Q: What are the starting sequences?

A: The target is a probable thymidylate kinase from Archaea, possibly just one domain of it: MNLYMFIVFEGIDGAGKGTQAKMLAFWLRKRGYEVFLTKEPTNGEVGKLIKKILKKDEINPRSIALLFAADRAEHVDRIKKELDMGKIVLSERYLLSSLAYQGASGLELEWIYEINKFAIKPDLTIYLDIPPEVGLKRIKSRDLREFFERVEFLVKVREIYHTLINKEENIIVIDATKDIGDIQREIRRRLLL

The starting design is a 63-residue minibinder: MEKITAEKIEELMRRYGISEESLLDLLRVLAQHDTNYVGDDLIGFEFDMDLVRFMLKFEYGEN

Q: Where is the site?

A: It spans the target's helical stretch from G18 to K30, strand residues V35 to K39 and E92, loop residue N43, and a second helical stretch from I180 to R188. Hydrophobic side chains such as M23, F26 and L37 lie among lysines and arginines. The binder faces them with its second and third helices. All structures and outcomes here are computed, not measured in a laboratory.

Q: The first trial is E59→D, in the binder's third helix. What happens?

A: Predicted binding is stronger. E59 lies against target F26 and forms salt bridges with target K30 and R188. Aspartate, one carbon shorter, keeps only the R188 bridge and makes a backbone hydrogen bond with K30. Binder M55 also gains contact with target K22, while binder D25 leaves F26. A shorter acid may simply fit this spot better. This design becomes the current lead.

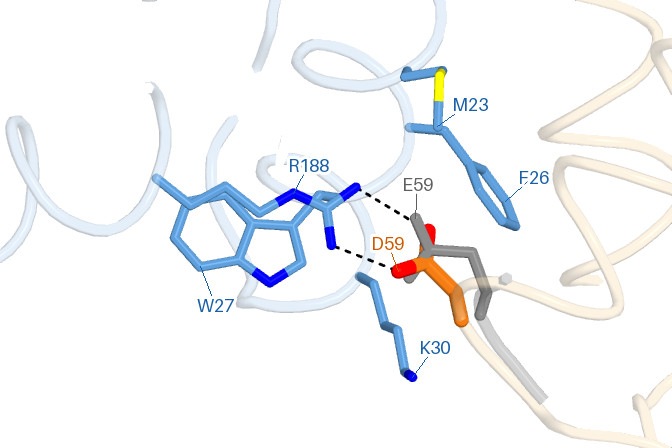
E59→D near target M23, F26, W27, K30 and R188, with the old side chain gray, the new one orange and target residues blue. In every panel, a dashed line is a polar contact in that particular model; only those that persist from model to model count as bonds in the text.

Q: What about L26→I with Y60→I?

A: The pair is predicted to be harmful and is dropped. Binder position 26 touches target F26 either way. Binder Y60 rests on target F26 and K30, but isoleucine reaches only K30. Binder H33 also loses a backbone hydrogen bond with target K39, and M55 loses target K22. The missing aromatic contact is a plausible cause, though neither mutation is tested alone.

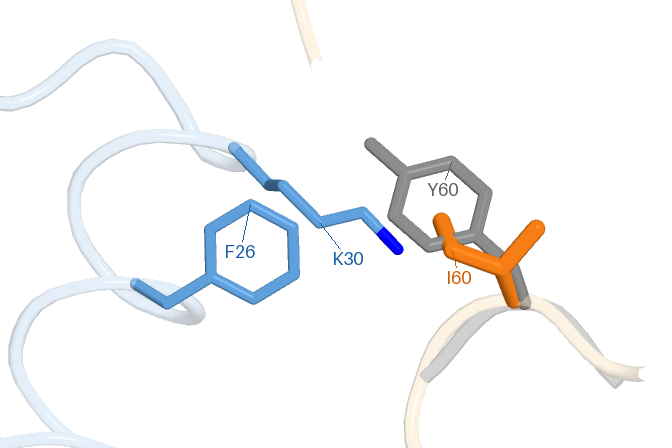
Y60→I beside target F26 and K30.

Q: And E11→Q with K57→R?

A: Predicted binding is about the same, so the current lead stands. These positions, in the binder's first and third helices, have no lasting contact with the target before or after.

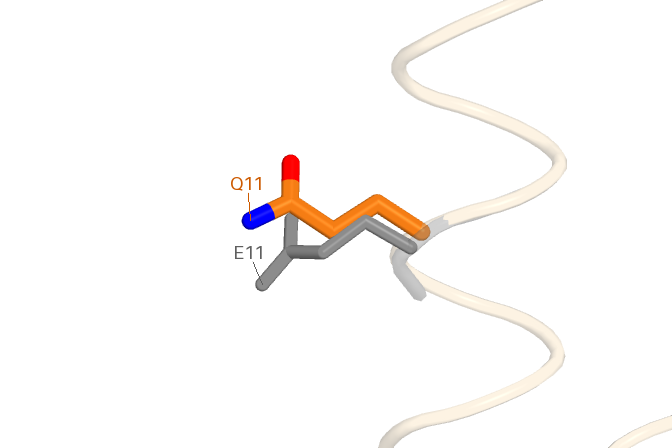
E11→Q, with no target residue close enough to draw.

Q: How do S22→P and L26→Y fare in the second helix?

A: They are predicted to be tolerated, with no real gain, and are not kept. Binder S22 only grazes target F26, and proline makes no steady contact. Tyrosine keeps leucine's contact with F26, reaches target A25 and hydrogen-bonds to the backbone of target K22. Binder V29 and H33 gain contacts on the target's strand, but H33 stops packing against K22. More contacts need not mean a better design.

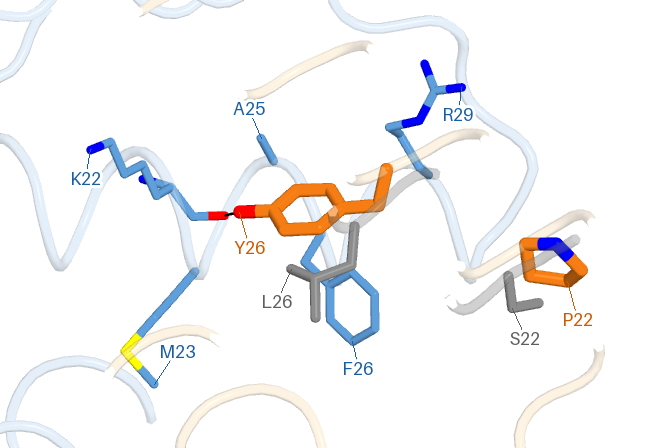
L26→Y and S22→P near target K22, M23, A25, F26 and R29.

Q: What does N36→I do, in the loop after that helix?

A: It is predicted to be very damaging and is discarded. Binder N36 sits against target N43, and isoleucine loses that contact. The salt bridge from binder D34 to target K22 also goes, as do the H33 bond to target K39 and the M55 contact with K22. Such scattered losses suggest that the branched side chain distorts the loop and shifts the binder.

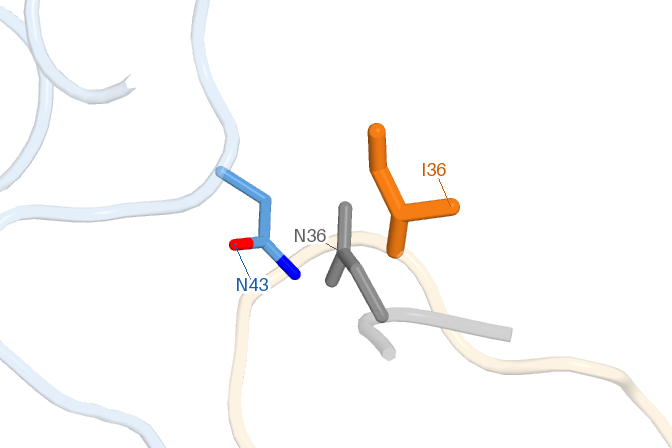
N36→I beside target N43.

Q: And L30→I together with N36→G?

A: Predicted binding is stronger, and both enter the current lead. Isoleucine lies against target K22 as leucine does, while glycine only brushes target N43. Binder V29 now meets K22, and binder H33 packs against target K39 and E92. Close contact with N43 thus seems dispensable. Glycine and asparagine both allow backbone shapes that isoleucine resists, which could explain the results at position 36, although the credit here belongs to the pair.

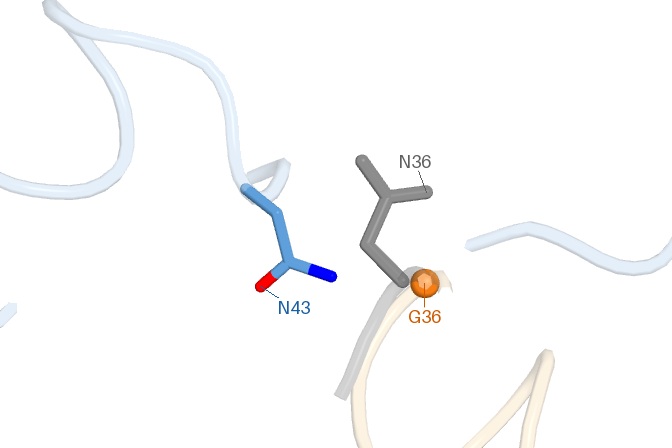
N36→G beside target N43.

Q: What comes of D25→M with F58→A?

A: Predicted binding is much weaker, with no reliable placement of the binder, so neither is kept. Binder D25 forms a salt bridge with target R29, which methionine cannot do. Binder F58 nestles among target M23, G181, Q184, R185 and R188, a space alanine is too small to fill. Either loss could be responsible.

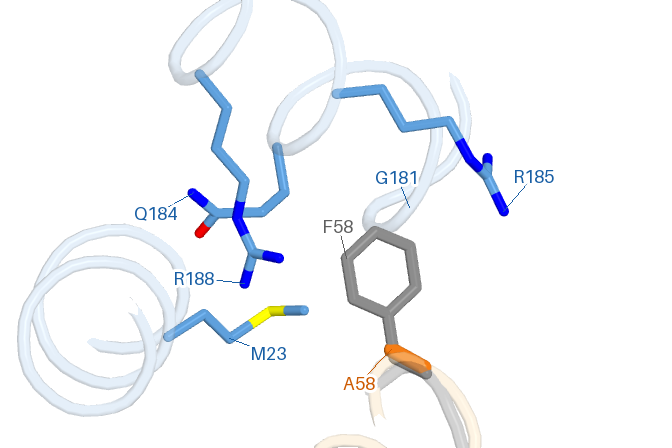
F58→A, laid onto the earlier design's pose, with target M23, G181, Q184, R185 and R188.

Q: How about Q32→M, in the second helix?

A: This mutation is predicted to be advantageous and joins the current lead. Glutamine hydrogen-bonds to the backbone of target L37, whereas methionine packs against target F36 and L37. Binder D25 and H33 lose some packing, and D59 loses its bond to target K30. Covering this hydrophobic part of the strand with a flexible, nonpolar side chain apparently outweighs those losses.

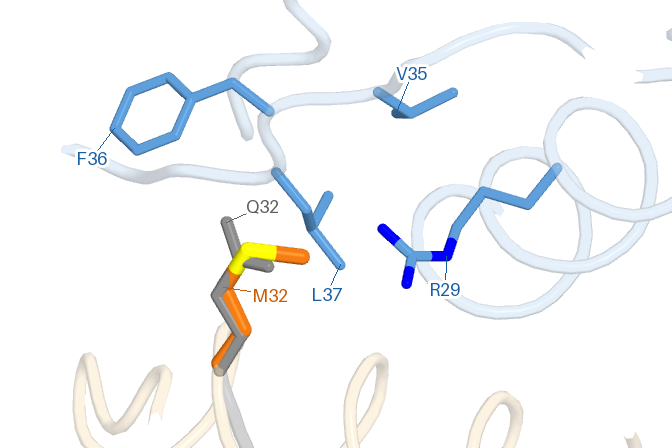
Q32→M near target R29, V35, F36 and L37.

Q: What follows from V38→T, in the binder's loop?

A: It is predicted to be severely harmful and is left out. Valine has no steady target contact, yet the threonine variant cannot be placed with confidence. The contacts do not explain this. Replacing a methyl group with a hydroxyl might upset the binder's own packing.

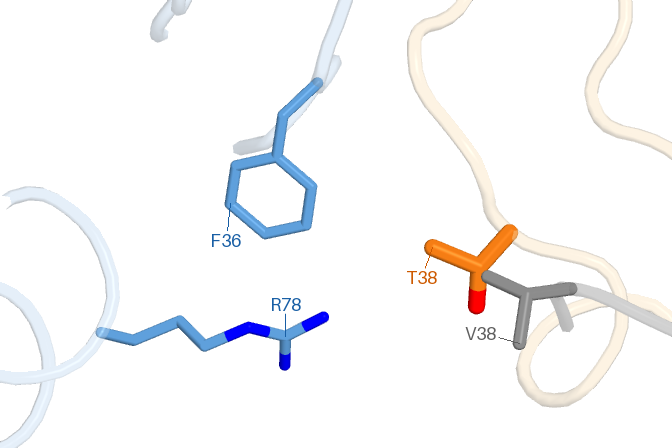
V38→T, laid onto the earlier design's pose, with target F36 and R78.

Q: And M13→Q with I18→V?

A: These are predicted to be harmless but no help, leaving the current lead as it is. The positions lie in the binder's first helix and the following loop, and neither engages the target in either design.

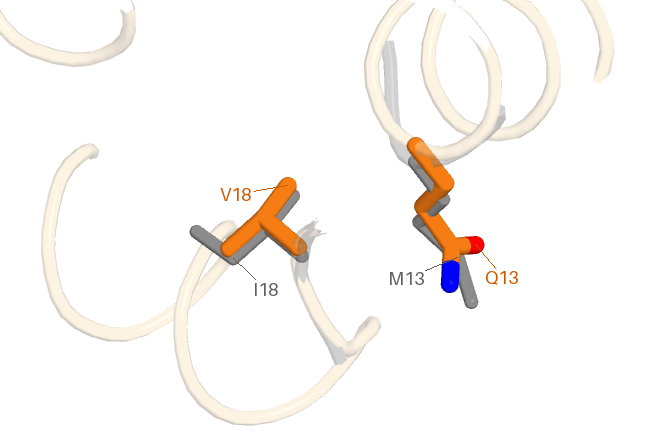
M13→Q and I18→V, with no target residue near enough to show.

Q: What about N63→Q?

A: Predicted binding is essentially unchanged, and the mutation is not adopted. It lengthens the amide side chain at the binder's C-terminus, which makes no regular target contact in either form.

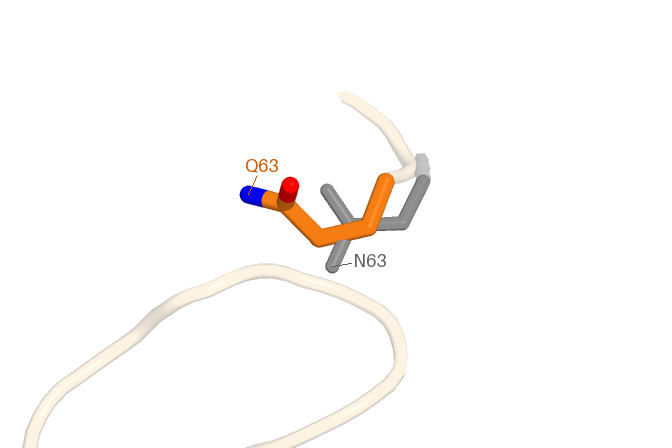
N63→Q, with no target residue in drawing range.

Q: What is the result of L26→V with F58→E?

A: Together they are predicted to be highly damaging and are rejected. No dependable pose emerges. Valine shortens the side chain that meets target F26, and glutamate replaces the ring lying between target M23 and the helix carrying R185 and R188. An acid might seem suited to those arginines, but the spot probably needs hydrophobic bulk. That fits the alanine trial too, though both include a second mutation.

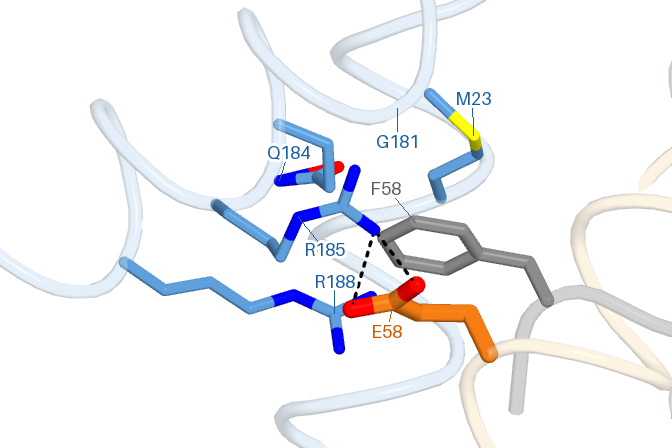
F58→E among target M23, G181, Q184, R185 and R188.

Q: And M55→Q with Y60→L, both in the third helix?

A: Predicted binding is far weaker and the pose becomes uncertain, so the current lead stays. Binder M55 lies on target K22 and M23, where glutamine would put a polar amide on a largely nonpolar patch. Leucine removes the ring that meets target F26 and K30. Both replacements for Y60 occur in poorer designs, which hints that the ring matters without isolating it.

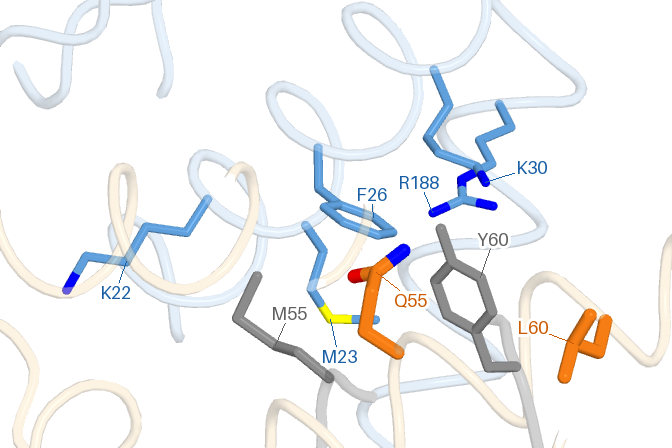
M55→Q and Y60→L near target K22, M23, F26, K30 and R188.

Q: What does L51→F do in the same helix?

A: It is predicted to be very harmful and is set aside. Leucine rests against target K22, while the phenylalanine variant has no trustworthy pose. The larger, rigid ring may not fit where binder V29, I30, D34 and M55 already surround that lysine.

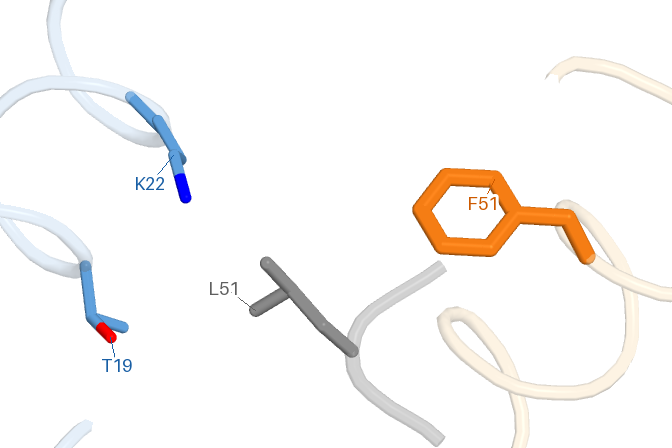
L51→F, laid onto the earlier design's pose, with target T19 and K22.

Q: And E20→K with L23→A, in the second helix?

A: The pair is predicted to be tolerated without benefit and is not carried forward. Neither position holds a target contact before or after. Binder L56 picks up target F26, while binder H33 loses its bond to target K39 and L51 loses target K22, with little net effect.

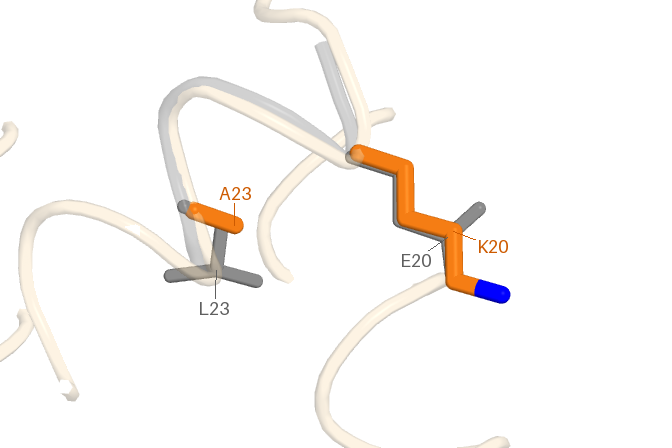
E20→K and L23→A, with no target residue close enough to appear.

Q: Which design is best overall?

A: The one carrying E59→D, L30→I, N36→G and Q32→M. Its predicted binding is much stronger than the starting design's, and its interface is modelled with confidence.

Its sequence is: MEKITAEKIEELMRRYGISEESLLDLLRVIAMHDTGYVGDDLIGFEFDMDLVRFMLKFDYGEN

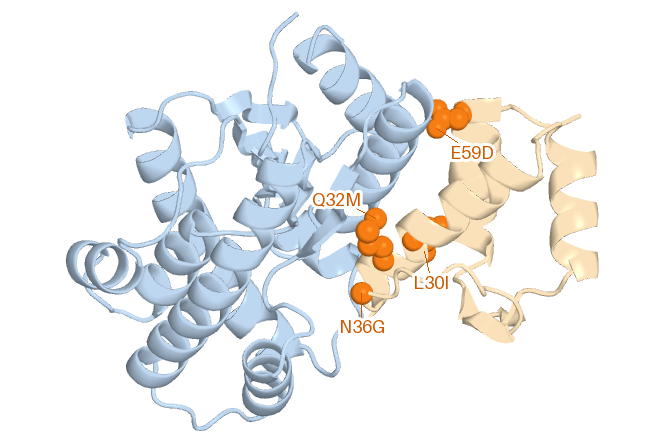
The whole final complex, with the target pale blue, the binder pale orange and side chains that differ from the start as orange spheres.

Q: What does this target want from a binder?

A: The predictions favor a hydrophobic core with acids placed against the target's basic residues. Binder F54, M55 and F58 cover target M23, with the F58 ring also reaching the helix from G181 to R188. Binder L26 and Y60 meet target F26, and a flexible nonpolar residue at 32 suits target F36 and L37. Aliphatic side chains at binder 29, 30 and 51 flank target K22, while binder H33 hydrogen-bonds to target K39 and E92. Binder D25, D34 and D59 pair with target R29, K22 and R188 respectively.

The predictions also favor glycine or asparagine over isoleucine at binder 36, valine over threonine at 38, and leucine over a bulky ring at 51. Removing the rings at 58 or 60 looks risky, though that evidence comes from paired mutations. The changes tried in the first helix and at the C-terminus offer no predicted gain.